Interviewer: The target is a secreted protein from Actinomycetes, possibly just one domain of it: MSDGIAWIGAHSTTGSSAALPGMLGGISLTCARGVDADEFLIALGADLDELAGRTTCKDLVVPARRRGDQSPHVNRAMYGTCGDWVYVLEDWGMATWATGYRRVESMRPAPNEEIVCVTMNSWSPPQRIIHAPGDGRAWQAEFGEDTGEGSALDAALHAAGAVFPSIRKGGEAAMVAYHEEHGPRLPVAVFTAVGNYCGLSIDQQAVQAGDLPAVLIPMV

The starting binder is an 86-residue minibinder: SNPEKGVALFFELIKDGVTDPEEVEEEALKFLEENGITDEEVVDHVAFAYIKLSTNHSQEELLELLKRFAIANGAYPLLKRLIAES

This is the structural model for those sequences.
């Protein structure tokens, strides 16, 4: 199905925690292939014993954090597999891999490990697509651009209508005009492209109900 | 709107040059409460996003990221007004 995750783009602007138990405060997505699902989650910082418990998101207990506490902030991460890809959904548009891949050793992509990451939320910058194709490099684009890699992912972004090369040439006014006209559809186009590239479908109803397995990941 | 509130908070944090995580969390809580937002999860995520960005970007780079976000999310008129007022 060509739009099996496009619904994530439509919901990335809802920003309300009242949508829990599922992740409708803003969803970011990290997809990995060439690595075992549990190994990838552990590389993101998941606790082995907690992961072994296979708790669903709605049943996952988030520890209270006290002011002045040196403990890291934690994020709920739903996960699953689709074809060769492991996918990780994080609430509030905070993709842990996107913040850590340059600085956290366990998050650096290994040879033959491919990562596609989309991070966005309705409260804060940045809105990004990041692609690590498995050669030790990472390529990135803001929404409305391709990565410049010339990859099949870039081709998928173009095919989904997620790339507008003229926006930068027209300057600030053209950027404003473009986003006023097309901006609401751009997140949907980006998630359509990533879904088509990965062959990825994720059940919206399961996410909204908190029925997928989940784990706590320290935010890095 | 949520993007406008996020832009206003991020601009205030950038302008004040706040870098200590505890001070960021305190300022974010105060600002969002003043705007009717007391959901601790929202406060934590917005504060955390700022902290992470500030460790990897100069003040000038943060403002540019915020400008692009504001344009993409319909909050640029607000940001321009905030800049003019500072």
């Amino acid at each position: 199905m060509s739009d099996g995750i496009a619904w994530i783009g439509a919901h990335s602007t809802t920003g309300s925690s009242a949508a829990l138990p599922g992740m409708l405060g803003g969803i970011s997505l990290t997809c990995a292939r060439g690595v075992d699902a549990d190994e990838f989650l552990i590389a993101l910082g998941a606790d082995l014993d907690e992961l072994a418990g296979r708790t669903t998101c709605k049943d996952l207990v988030v520890p209270a954090r006290r002011r002045g506490d040196q403990s890291p902030h934690v994020n709920r991460a739903m996960y699953g597999t689709c074809g060769d890809w492991v996918y990780v959904l994080e609430d509030w548009g905070m993709a842990t891999w996107a913040t850590g891949y340059r600085r956290v050793e366990s998050m650096r992509p290994a040879p033959n490990e491919e990562i596609v990451c989309v991070t966005m939320n309705s409260w804060s910058p940045p809105q990004r697509i990041i692609h690590a194709p498995g050669d030790g490099r990472a390529w990135q684009a803001e929404f409305g651009e391709d990565t410049g890699e010339g990859s099949a992912l870039d081709a998928a972004l173009h095919a989904a209508g997620a790339v507008f090369p003229s926006i930068r040439k027209g300057g600030e006014a053209a950027m404003v005009a473009y986003h006023e006209e097309h901006g609401p559809r751009l997140p949907v186009a980006v998630f359509t492209a990533v879904g088509n590239y990965c062959g990825l479908s994720i059940d919206q109803q399961a996410v909204q109900a908190g029925d997928l397995p989940a784990v706590l990941i320290p935010m890095v | 709107s949520n993007p406008e509130k996020g832009v206003a908070l991020f601009f205030e944090l950038i302008k004040d040059g706040v870098t200590d995580p505890e001070e960021v969390e305190e300022e974010a809580l105060k600002f969002l409460e003043e705007n009717g937002i007391t959901d601790e999860e929202v406060v934590d995520h917005v504060a955390f996003a700022y902290i992470k960005l500030s460790t990897n970007h100069s003040q000038e780079e943060l403002l540019e990221l915020l400008k692009r976000f504001a344009i993409a999310n319909g909050a640029y008129p607000l940001l321009k007004r905030l800049i003019a007022e500072s």

Where do they meet?

Designer: Binder helices 3 and 4 lie across the target's loop from W123 to P126, reaching W92, M94 and V220 on one side, and E142 and the helix carrying M175 on the other. All structures and outcomes here are computed, so no ranking reflects a measured affinity.

Interviewer: What do Y50K and A72S do to the binder?

Designer: Y50, in helix 3, has no lasting target contact, and A72, in helix 4, grazes the target's Q127 and H179. The variant ranks far worse than its parent, the best design so far. No reliable complex is predicted, and those sparse contacts don't explain why.

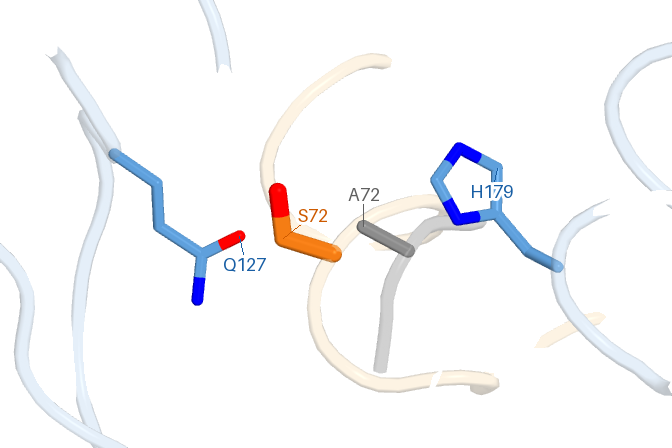
A72S overlaid on the parent's pose near target Q127 and H179, with the old side chain gray, the new one orange and target residues blue. The close-ups each come from a single predicted structure, whose polar contacts are dashed; a bond that most other predictions lack is treated as absent in the text.

Interviewer: How about K5V with L53H?

Designer: K5, in helix 1, rests against target W123, and L53, in helix 3, against target P125 and P126. The pair is expected to reduce affinity. V5 still meets W123, while H53 trades its packing for a hydrogen bond to the P125 backbone. Those proline rings may prefer a nonpolar neighbor, though either substitution could be responsible.

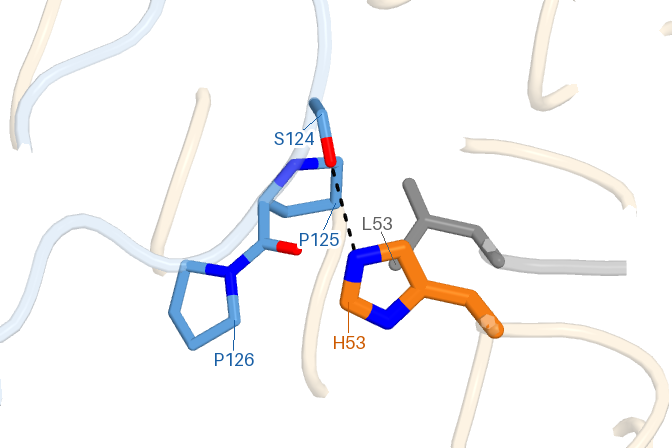
L53H beside target S124, P125 and P126.

Interviewer: And F10Q with F48Y?

Designer: F10, in helix 1, touches target S124 and P125; F48, in helix 3, touches target H73, M94 and M219. This variant ranks better and becomes the parent. Q10 hydrogen-bonds to S124. Y48 leaves H73 but keeps both methionines, and adds packing and a backbone hydrogen bond with target V220. Both plausibly supply partners for polar groups, so the credit is shared.

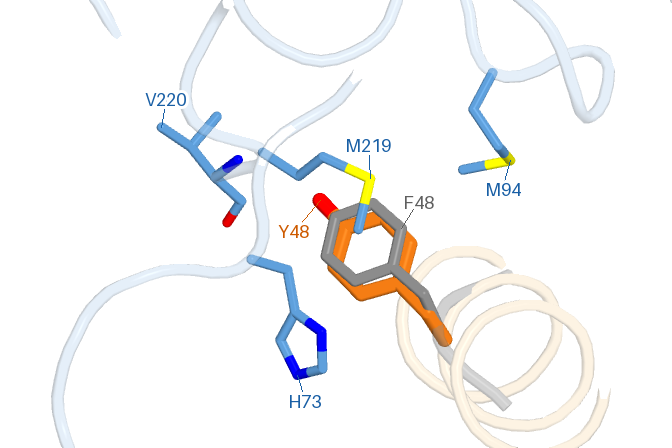
F48Y among target H73, M94, M219 and V220.

Interviewer: What do Y50K and A72S do in this parent?

Designer: Y50 still lacks a steady partner, and A72 just brushes target Q127 and H179. Again the ranking is far worse, with no dependable binding mode and no way to separate the two substitutions.

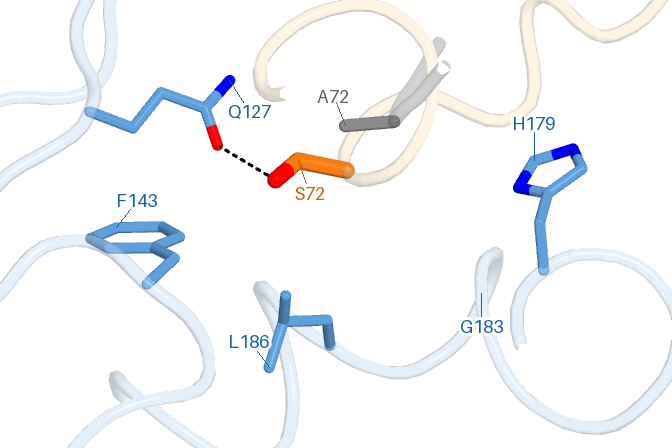
A72S with target Q127, F143, H179, G183 and L186.

Interviewer: Suppose A72S is paired with V42E?

Designer: V42, in helix 3, leans on target W92, and A72 has the same faint contacts. Affinity is expected to fall. E42 keeps W92 and hydrogen-bonds to target W123, while S72 gains nothing. Elsewhere, binder Q10 loses its bond to S124 and binder K67 its salt bridge to target E172, which may outweigh the new bond.

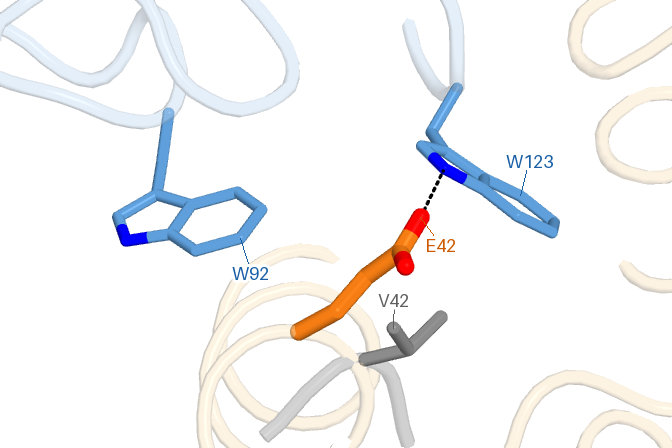
V42E beside target W92 and W123.

Interviewer: What about Y50K with K52M?

Designer: Y50 makes no regular contact. K52, also in helix 3, hydrogen-bonds to the target's V220 backbone but sits near the like charge of target R103. The result ranks far worse. The complex is too uncertain to read, so I can't tie this to the bond methionine would forfeit.

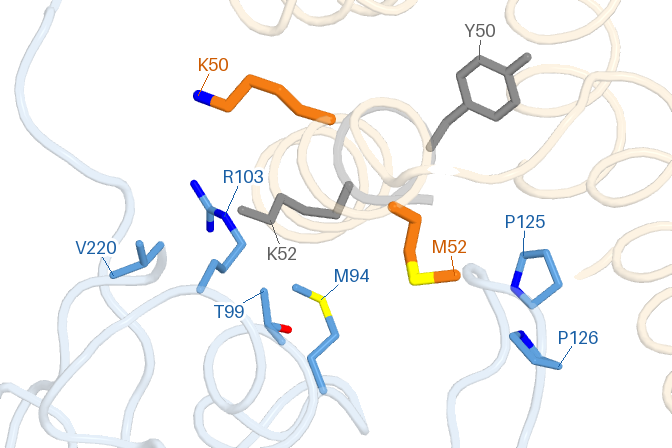
K52M and Y50K with target M94, T99, R103, P125, P126 and V220.

Interviewer: And V42E with A49S?

Designer: V42 contacts target W92, while A49, in helix 3, lightly touches target M94, N121 and S124. This one ranks worse. E42 again keeps W92 and bonds to W123, and S49 settles against M94. The binder's Q10 bond and K67 salt bridge disappear again, so the new contacts may come at the expense of others.

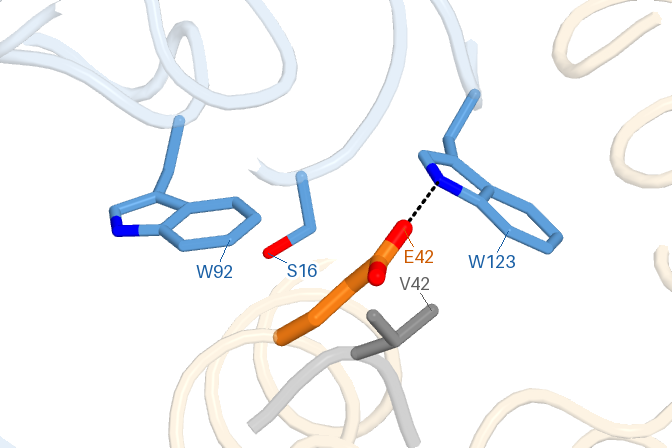
V42E with target S16, W92 and W123.

Interviewer: How does A49S fare alongside Y50K?

Designer: A49 skims target M94, N121 and S124, and Y50 has no fixed partner. A large reduction in affinity is expected, and the binder finds no convincing placement. Two adjacent polar substitutions might disturb how helix 3 sits, but that is conjecture.

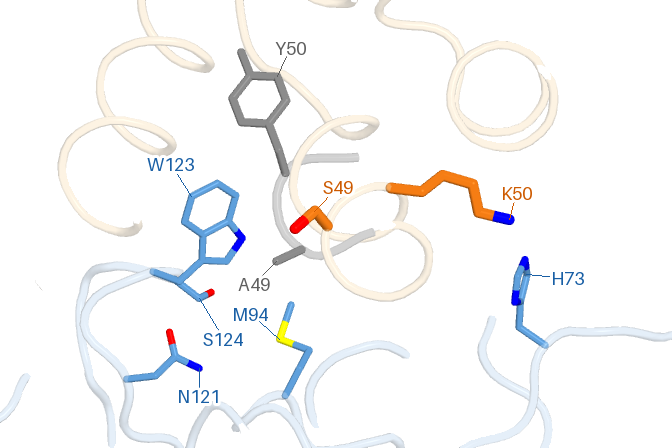
A49S and Y50K near target H73, M94, N121, W123 and S124.

Interviewer: What happens with E41M and Y48F?

Designer: E41, in helix 3, is near the like-charged target D91. Y48 nestles against target M94, M219 and V220, bonding to the V220 backbone. The variant ranks far worse, without a trustworthy pose. Losing the hydroxyl may contribute, but the starting design docks with F48, so E41M is also suspect.

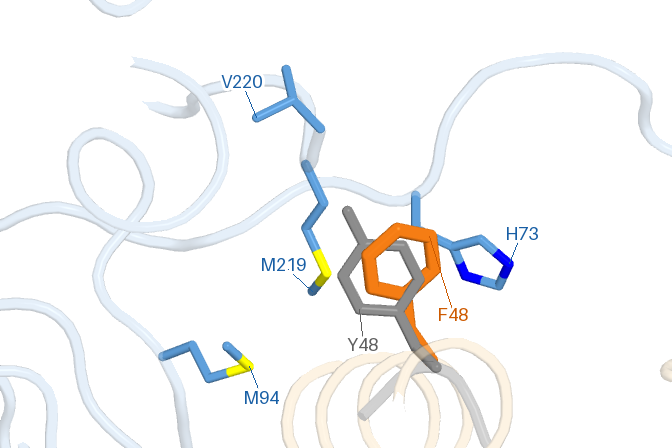
Y48F among target H73, M94, M219 and V220.

Interviewer: And E41T with L66A?

Designer: E41 has that same neighbor, target D91, and L66, in helix 4, grazes target P125. Predicted affinity drops sharply. T41 only brushes target W92, A66 has no stable contact, and binder Y76 loses target E172. Relieving the apparent repulsion is evidently not enough here, and shortening L66 might loosen the binder's own packing.

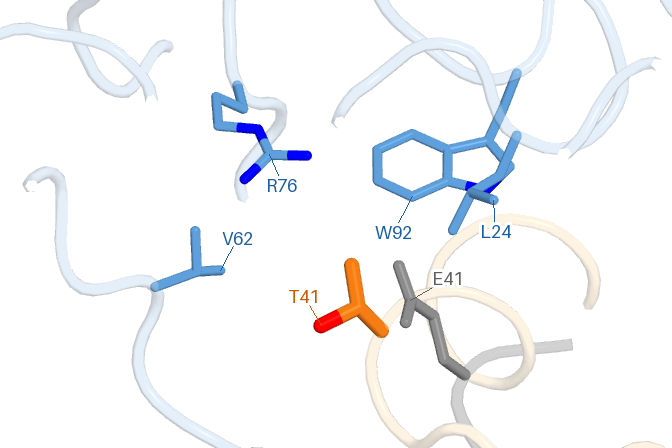
E41T with target L24, V62, R76 and W92.

Interviewer: What about V43I with K52M?

Designer: V43, in helix 3, has no consistent target contact; K52 bonds to the target's V220 backbone near R103. The ranking is essentially unchanged, so the parent stays. I43 also makes no lasting contact, and M52 skims target M94 and R103. Losing a hydrogen bond and a repulsion together may roughly cancel.

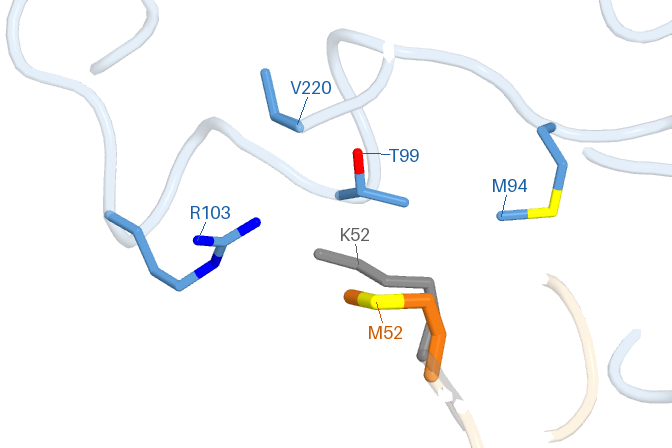
K52M near target M94, T99, R103 and V220.

Interviewer: And V42E together with Y50K?

Designer: V42 lies against target W92, and Y50 has no steady partner. This combination is expected to enhance affinity, and it becomes the parent. E42 keeps W92, while K50 hydrogen-bonds to the target's W123 backbone and S124. Binder E41 gains packing and a hydrogen bond with W92, though Q10 loses its bond to S124.

Interviewer: Why, when each has ranked worse in other pairings?

Designer: They seem to depend on each other. Lysine can reach the loop's oxygen atoms, and the added glutamate might offset its charge or help seat helix 3. Neither appears alone, so that remains an inference.

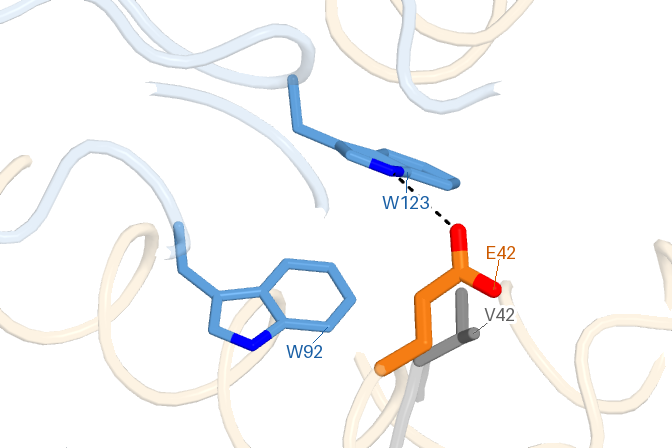
V42E next to target W92 and W123.

Interviewer: What do L65K and R68S do in helix 4?

Designer: Binder L65 rests on target P125. R68 lies against target E142 and M175 and forms salt bridges with E142 and E145. The variant ranks far worse, and no credible complex emerges. Serine cannot make those bridges, and lysine puts charge by a proline ring; either could be costly.

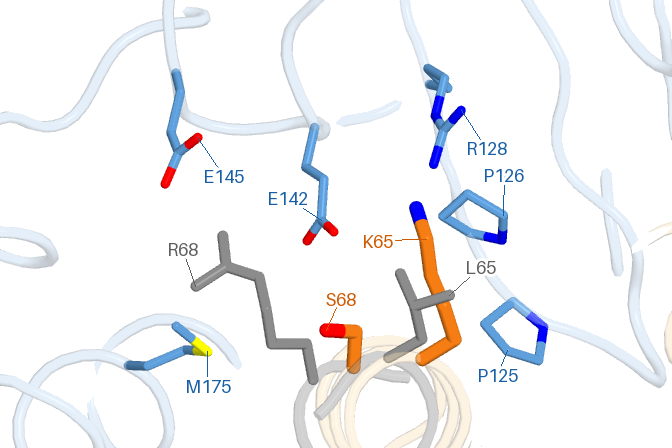
R68S and L65K overlaid on the parent's pose, with target P125, P126, R128, E142, E145 and M175.

Interviewer: How about T19R and D20E?

Designer: Both positions lie in a binder loop without steady target contacts. Expected affinity stays about level, and the parent is kept. The new residues don't engage the target either, which probably explains the tolerance.

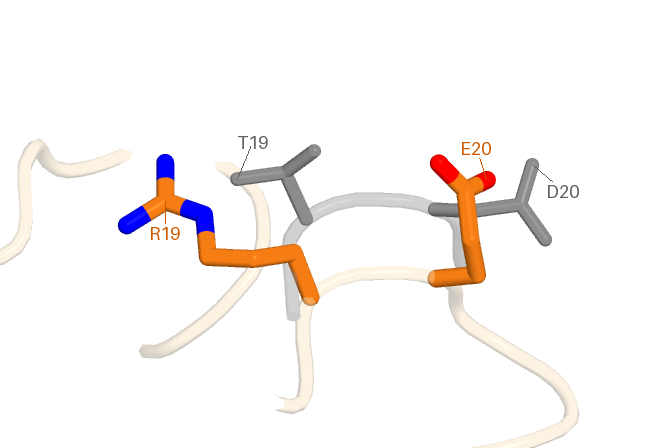
T19R and D20E, with no target residue close enough to draw.

Interviewer: And L65F with K67E?

Designer: Binder L65 sits on target P125, and K67, also in helix 4, now only grazes target E172. They rank far worse, leaving the binding mode unresolved. Phenylalanine may crowd P125, or glutamate may repel E172.

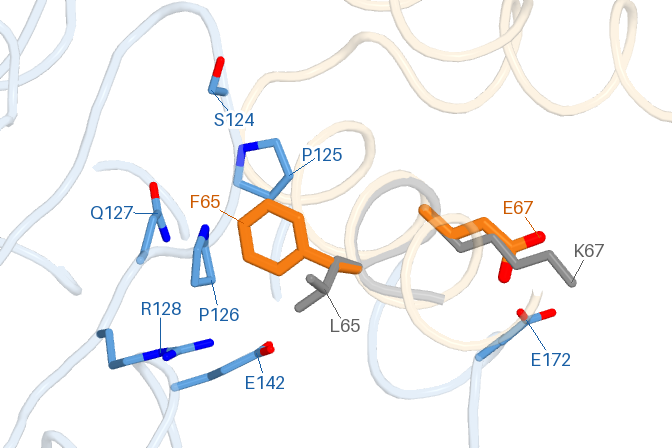
L65F and K67E overlaid on the parent's pose, with target S124, P125, P126, Q127, R128, E142 and E172.

Interviewer: Which design comes out best overall?

Designer: The one carrying F10Q, F48Y, V42E and Y50K, which ranks far better than the start and has a confidently predicted interface: SNPEKGVALQFELIKDGVTDPEEVEEEALKFLEENGITDEEEVDHVAYAKIKLSTNHSQEELLELLKRFAIANGAYPLLKRLIAES

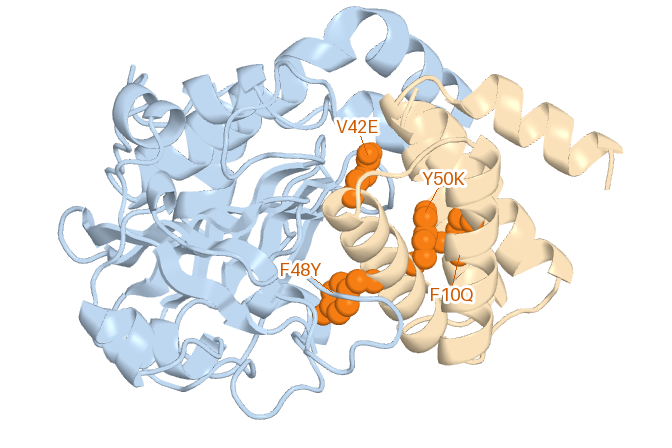
The final complex, with the target pale blue, the binder pale orange and side chains that differ from the start as orange spheres.

Interviewer: So what does this target want from a binder?

Designer: The predictions favor nonpolar cover for its W123 to P126 loop, with binder L32, I37, V46 and F69 around W123, and leucines at 53 and 65 against P125. Along helix 3, they favor tyrosine at 48 against target M94, M219 and V220, and lysine at 50 bonding to the loop, but only alongside glutamate at 42. Binder E41 looks worth keeping: despite nearby D91, it bonds to target W92 and forms a salt bridge with target R76.

On the other side, they favor arginine at 68 for target E142 and E145, with binder I71 against the M175 helix and binder Y76 bonding to E172. These preferences rest on paired substitutions and modelled contacts. They argue against charge or extra bulk at 65, histidine at 53 and serine at 49 or 72, and against assuming that an added hydrogen bond helps when contacts elsewhere are lost.